Interviewer: The target is a RusA family crossover junction endodeoxyribonuclease from Pseudoflavonifractor phocaeensis: MVEFTVPGIHGKDRPRMTRGGHVYTPKATEDFEAKVQWHFRRAVHGPIVPLEGPVSVTIKAYHPIPRSAPKYKQQAMLSGDLVPLTKPDADNVLKLVLDALNGLAYLDDKQVTRLRYQKRYALEPAVYVRVEEAVREA

The starting binder is a nanobody, numbered sequentially along its chain: QVQLQESGGGLVQAGGSLRLSCAASGYTFLIRIMGWYRQAPGKEREFVAAILRSGEPEYADSVKGRFTISRDNAKNTVYLQMNSLKPEDTAVYYCAALLKTPNAELYWGQGTQVTVSS

Predicted complex (target, then binder):
Amino acid sequence: MVEFTVPGIHGKDRPRMTRGGHVYTPKATEDFEAKVQWHFRRAVHGPIVPLEGPVSVTIKAYHPIPRSAPKYKQQAMLSGDLVPLTKPDADNVLKLVLDALNGLAYLDDKQVTRLRYQKRYALEPAVYVRVEEAVREA
Amino acid sequence: QVQLQESGGGLVQAGGSLRLSCAASGYTFLIRIMGWYRQAPGKEREFVAAILRSGEPEYADSVKGRFTISRDNAKNTVYLQMNSLKPEDTAVYYCAALLKTPNAELYWGQGTQVTVSS
């Protein structure tokens, strides 16, 4: 089991095209992918041994509380009475995280058979990630 | 390949300052993040600071407000300015670089000793 938290929040953007037709990934997407890999490497002190069987992934996406929101809404966001209905979308964050961990936490994200994703507000945006074996027998 | 060369370590009295440098050479275009780790005798290697190519830094809680990481992209060099040093900061300081490779390879320098006397 490996768990870590990445400061900030970003989702996988669609690839862009230059005027010459060259396909590229936006810089912000690449930077956040690098941060995911960096924090994974920090959480794994020894050699990387990717999981080879079924994998369970848990993600908690902490969206920033808007400073422009009225104070009563900010308090409700802190308490969890309000939950994020804001971008980045869950599928885009998930795609970014799963792609970044290919060959690291697991061989291929096809191994992910269980997935839990929650959106929450926080004062500081962050993405919590937990990767573990999917099957637990009693 | 990427090589990392640290410099700037030494002996300093508590409350003093040191500036570490780490110069990268080789396939430096693959480097996504550079940073510093440290290892004291009998302890595990721990994160100190990191900096993205954009200049965005990250610090361990134990060094926030005392240490500053910076980067000169033209020279492929990162610096760690260490102020208000404490005996607890005594360690071998290692430069680290995360490469843009399929396995997110992490490259290490050989380390530079920092000793803070009380």

Where does it sit?

Designer: On a mostly helical surface around target W38, which binder I33, Y37, F47, A50, L98 and L106 surround. Target E30 and D31 supply negative charge, and K35, R41 and R42 positive charge. All structures and outcomes here are computed by prediction, with nothing measured in an assay.

Interviewer: How does R32P+L106Q alter the interaction?

Designer: The predicted interaction is about the same. In CDR1, proline loses arginine's hydrogen bond to the target E30 backbone, and in CDR3, glutamine keeps target R41 but loses W38. New salt bridges from binder R53 to target E30 and D31 may compensate. The starting binder remains the working design.

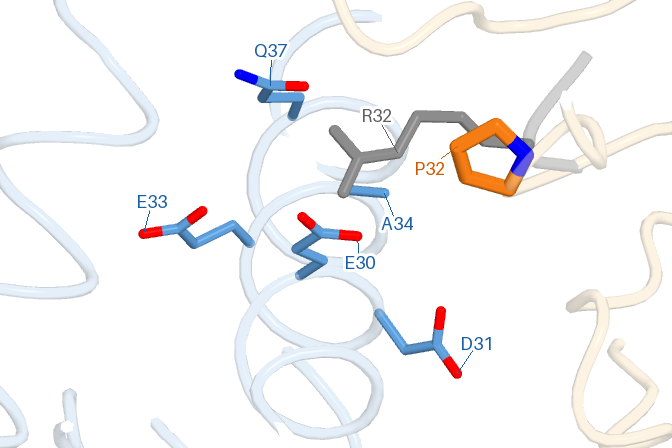
R32P near target E30 and A34, with the old side chain gray, the new one orange and target residues blue. The close-ups each come from a single predicted structure, whose polar contacts are dashed; the text counts only contacts that most of the models share.

Interviewer: Does A50Y improve or worsen binding?

Designer: Neither; it looks neutral in the prediction and is not kept. The larger CDR2 side chain reaches beyond target W38 to K35 and H39, hydrogen bonding to the histidine. Binder E58 loses its bonds to target H39 and R42, so this may be an even trade.

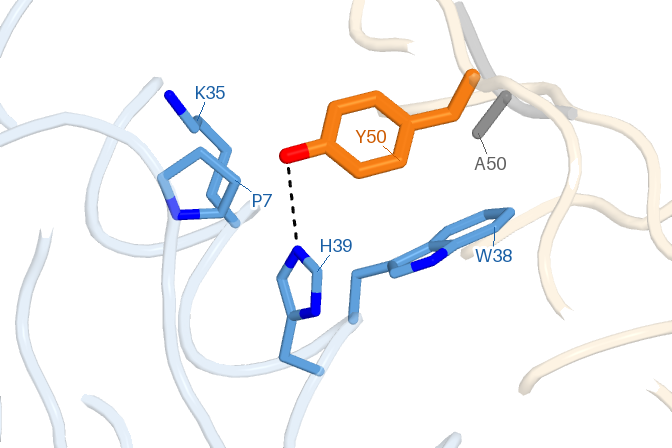
A50Y with target K35, W38 and H39.

Interviewer: Does R32K+L106I bind more tightly or more loosely?

Designer: More loosely, by prediction. Lysine keeps the charge but loses the bond to the target E30 backbone, and isoleucine loses target W38. The neutral R32P+L106Q loses both too, so the difference may lie in its added salt bridges.

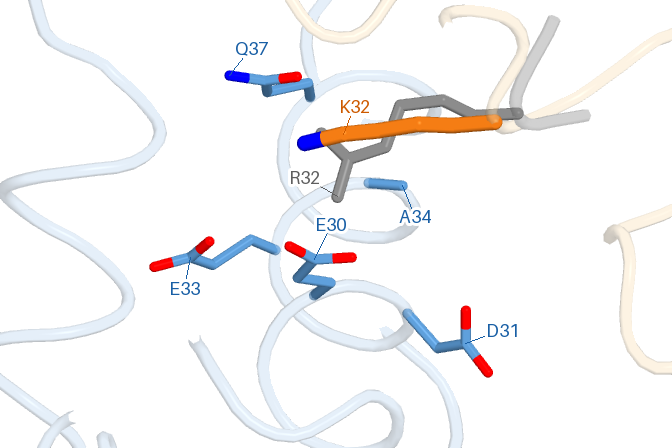
R32K near target E30 and A34.

Interviewer: Is E58W a good or bad idea for binding?

Designer: Good; predicted affinity rises, and this becomes the working design. The CDR2 position gives up its salt bridge to target R42, but tryptophan still hydrogen bonds to H39 and lies against P7, K35 and W38. Burying that broad ring plausibly outweighs the lost charge pair.

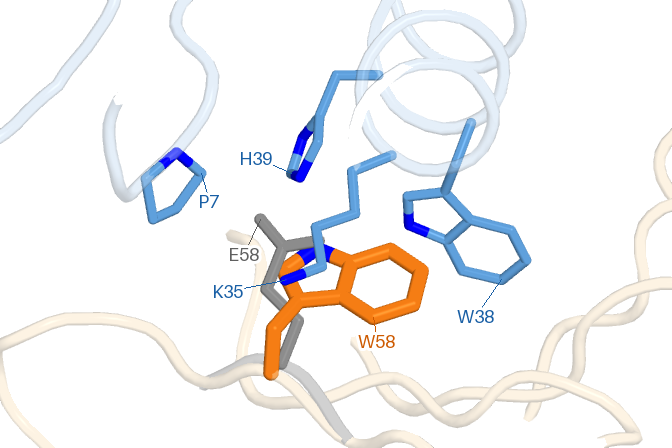
E58W with target P7, K35, W38 and H39, the old binder laid onto the new pose.

Interviewer: What does E56D+W58E do to the interaction?

Designer: It is greatly diminished in the model. Glutamate regains the salt bridge to target R42 but gives up the ring's packing against K35 and W38. Nearby, the shorter D56 leaves target D31 and only grazes K35. Losing tryptophan probably matters, though aspartate may add to the cost.

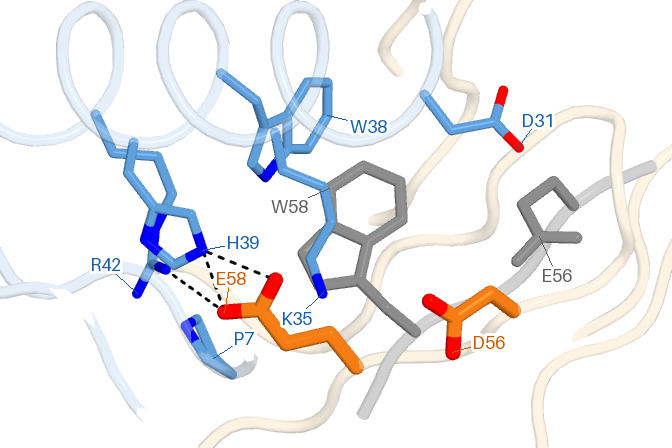
W58E and E56D with target D31, K35, W38, H39 and R42.

Interviewer: Does I33V+A97I help or hurt binding?

Designer: It hurts the predicted binding. In CDR1, valine is one carbon smaller and keeps target W38 but loses A34. In CDR3, isoleucine only brushes target W38, as alanine does. Binder F47 also loses target P7 and W38, suggesting a looser fit.

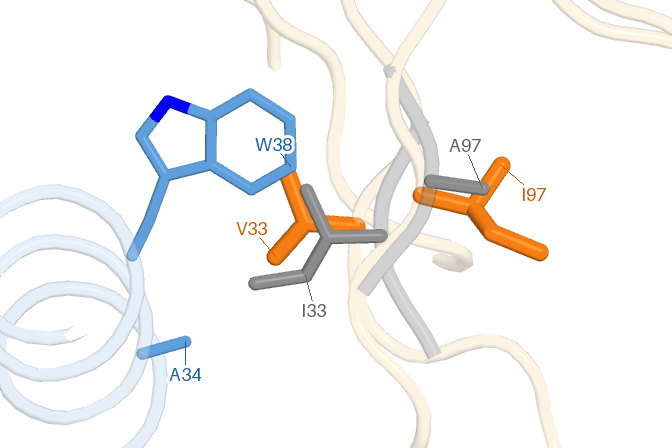
I33V and A97I with target A34 and W38.

Interviewer: Is A104Y+L106I tighter or looser than the working design?

Designer: Far looser, as modelled. Binder position 104 in CDR3 exchanges a backbone hydrogen bond to target R41 for packing against target Q37 and L104. Binder I106 and F47 both lose target W38. The bulky tyrosine may shift the loop, but its effect is not isolated.

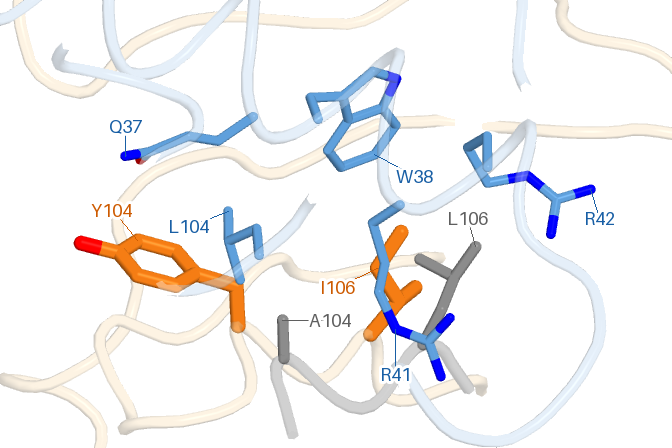
L106I and A104Y with target Q37, W38, R41, R42 and L104.

Interviewer: Good idea or bad, I33N+L106A?

Designer: Bad; predicted binding drops sharply, and no reliable pose emerges. Both original side chains cover target W38. Making one polar and trimming the other plausibly removes too much hydrophobic support.

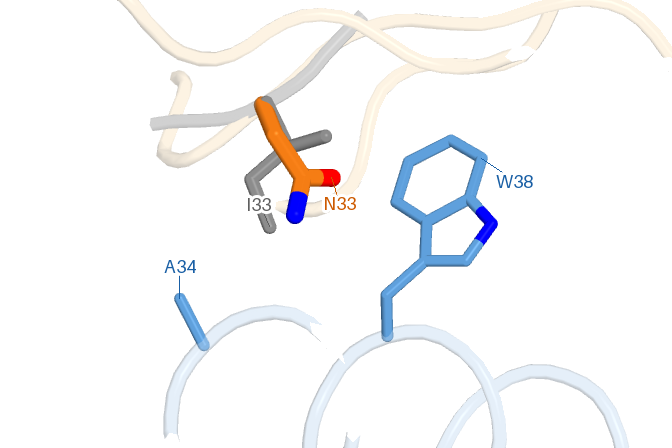
I33N near target A34 and W38, the variant laid onto the earlier design's pose.

Interviewer: How does L52V+S54H change the interaction?

Designer: The predicted interaction is enhanced, and both CDR2 replacements enter the working design. Valine keeps target D31 and adds K35. Where serine scarcely reaches target K27, histidine rests against K27 and D31 and hydrogen bonds to D31, including a backbone bond. Binder R32 also regains its bond to the target E30 backbone. Histidine suits an acidic neighbor, but the pair shares the credit.

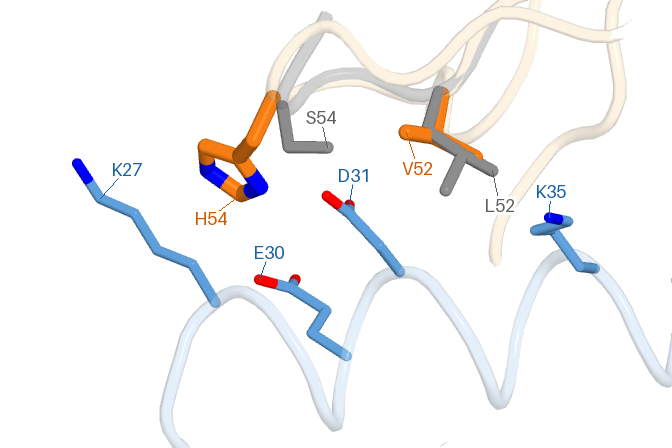
S54H and L52V with target K27, E30, D31 and K35, the old binder laid onto the new pose.

Interviewer: Is binding better or worse with I33T+A96V?

Designer: Much worse, in the prediction. The smaller, more polar threonine keeps target W38 but loses A34 and K35. Valine at the base of CDR3 packs closer to W38, while binder L106 loses that ring and framework Y37 loses target R42. The added contact apparently cannot offset these losses.

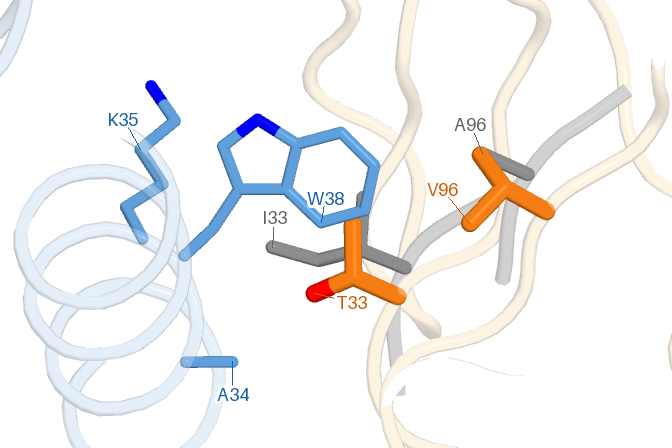
I33T and A96V with target A34, K35 and W38.

Interviewer: Does G35W+L106F tighten or loosen the hold?

Designer: It is expected to loosen it greatly, with no dependable pose. Binder G35, at the end of CDR1, just touches target W38, and L106 fits against target W38, R41 and R42. Two added aromatic rings may overcrowd that space.

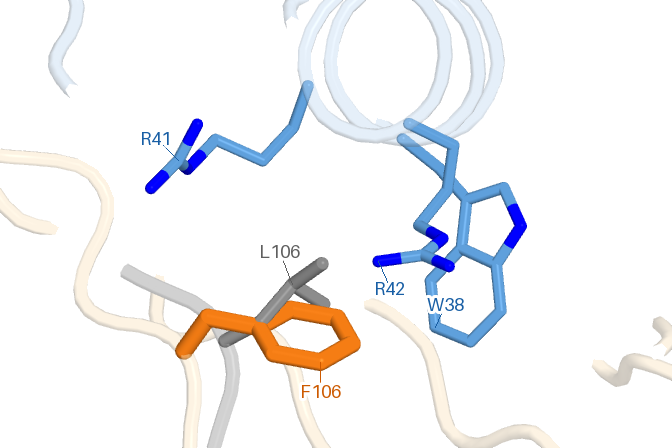
L106F near target W38, R41 and R42, the variant laid onto the earlier design's pose.

Interviewer: Is F29Y+A50Y good or bad for binding?

Designer: Good; computed affinity rises, and both join the working design. Neither residue at CDR1 position 29 holds a steady target contact. Y50 covers target K35, W38 and H39 and hydrogen bonds to H39, taking over packing from binder W58. A50Y alone is neutral in the starting binder, so the gain may depend on its new neighbors or on F29Y.

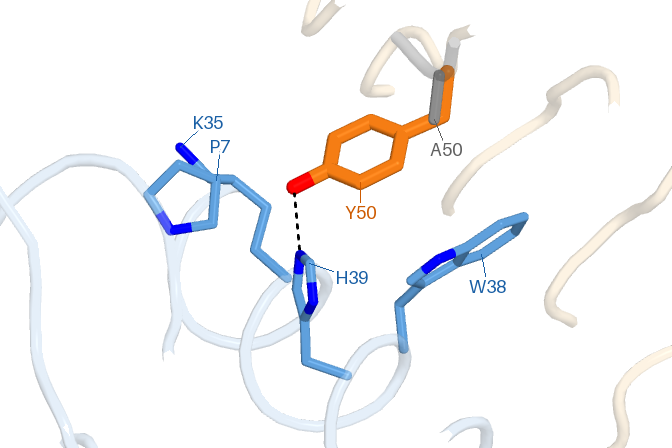
A50Y with target P7, K35, W38 and H39.

Interviewer: What effect does R32G+R53S have on the interaction?

Designer: The modelled interaction is diminished. Glycine loses arginine's contacts with target E30, A34 and Q37, and serine in CDR2 loses the salt bridge to E30. Binder K100 pairs with E30 instead, but apparently cannot replace both arginines at this acidic patch.

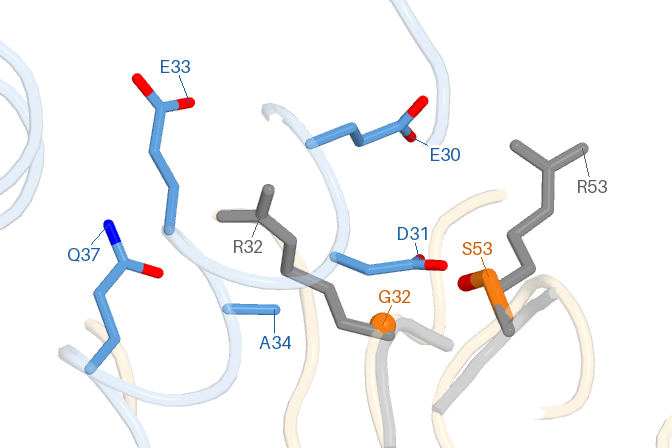
R32G and R53S with target E30, D31, A34 and Q37.

Interviewer: Does E56K improve or worsen binding?

Designer: Neither; the prediction is about level, so E56 stays. The salt bridge to target K35 disappears and lysine finds no lasting partner, which suggests that this bridge contributes little.

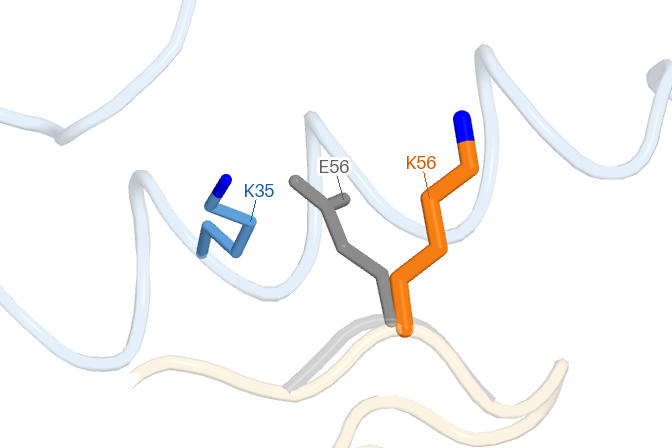
E56K near target K35.

Interviewer: Is A96I+L106I tighter or looser?

Designer: It is predicted to bind about as well and is not kept. I106 again loses target W38, but I96 now packs against it where alanine hardly reaches. One hydrophobic contact may stand in for the other.

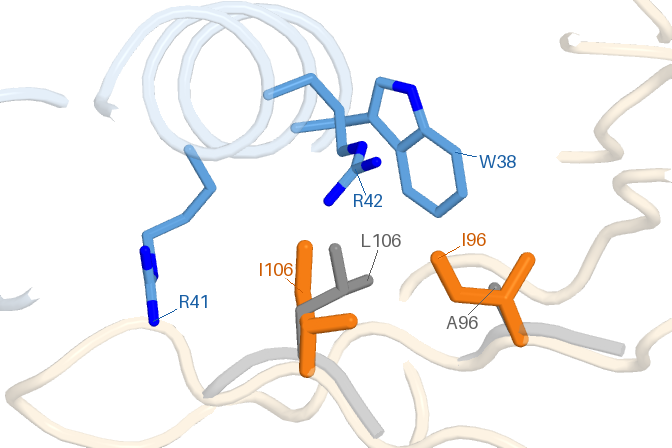
L106I and A96I with target W38, R41 and R42.

Interviewer: P102V, good idea or bad?

Designer: Neither, really. Predicted binding holds steady, and proline stays. Both residues at this CDR3 position only skim the target loop at G103 and L104, so little seems to be at stake.

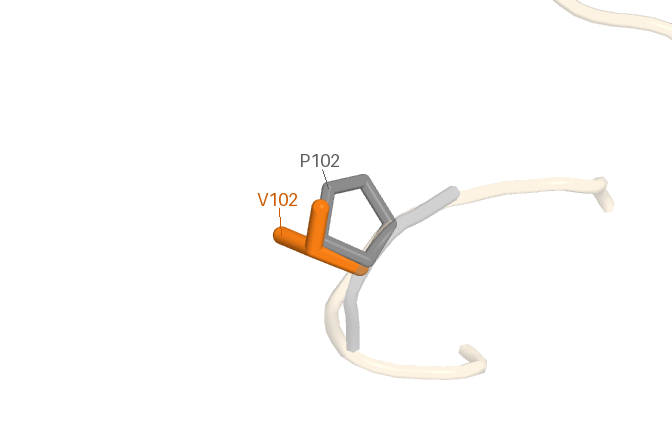
P102V, with no target residue close enough to be drawn.

Interviewer: How does H54D+A96M alter the interaction?

Designer: It leaves the predicted interaction about unchanged and is not adopted. Aspartate keeps target K27 and the backbone bond to D31, but loses the other hydrogen bond and puts like charges together. Methionine's packing on target W38, or a new salt bridge from binder R32 to target E33, may balance that.

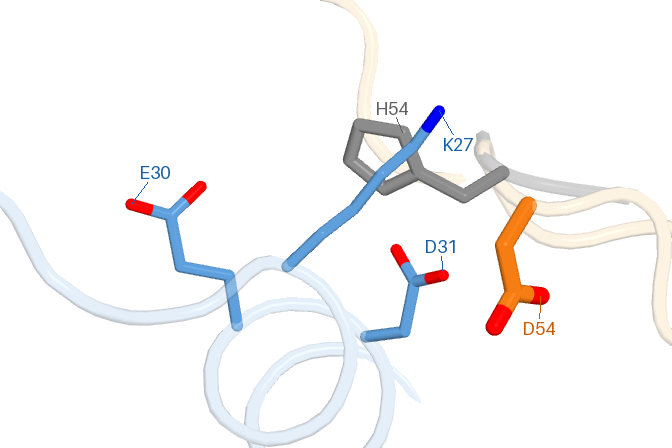
H54D with target K27, E30 and D31.

Interviewer: Does I33W+E56K help or hurt?

Designer: It hurts predicted binding greatly, leaving no trustworthy pose. E56K alone is neutral, which points to I33W. Isoleucine nestles among target A34, K35 and W38, where tryptophan is probably too large.

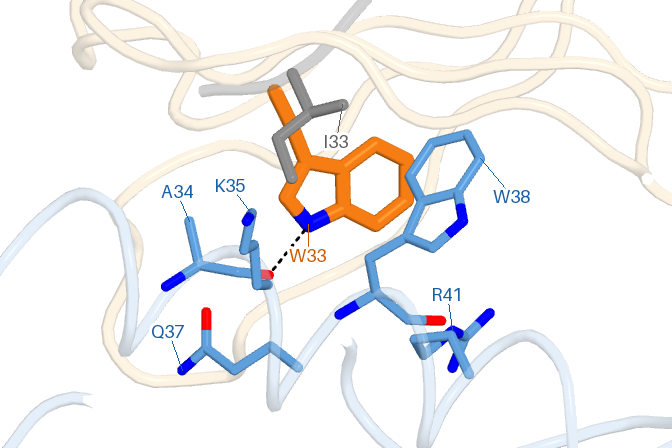
I33W with target A34, K35, Q37, W38 and R41.

Interviewer: Which design is best overall?

Designer: The one carrying F29Y+A50Y+L52V+S54H+E58W, predicted to bind far better than the start, with a confidently modelled interface: QVQLQESGGGLVQAGGSLRLSCAASGYTYLIRIMGWYRQAPGKEREFVAYIVRHGEPWYADSVKGRFTISRDNAKNTVYLQMNSLKPEDTAVYYCAALLKTPNAELYWGQGTQVTVSS

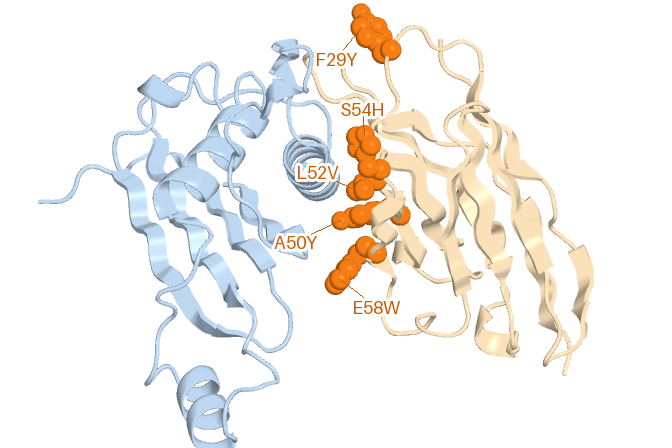
The whole final complex, with the target pale blue, the binder pale orange and side chains that differ from the start as orange spheres.

Interviewer: What does this target want from a binder?

Designer: The predictions favor close hydrophobic packing around target W38, from binder I33, Y37, Y50, L98 and L106. Position 33 seems to need isoleucine's size and character, since every design with a smaller, more polar or larger residue there fares worse. Leucine is the safest choice at 106, though some paired replacements are tolerated.

In CDR2, they favor tryptophan at 58, which ends up against target P7, and in that setting tyrosine at 50 bonding to target H39, accompanied by Y29. Toward target E30 and D31, they favor hydrogen bond donors and positive charge, from binder R32, R53 and H54, with compact V52 alongside. Binder positions 56 and 102 look more forgiving.

They argue against removing both arginines, stripping hydrophobic cover from target W38, or crowding it with large rings at binder 33, or at 35 and 106 together.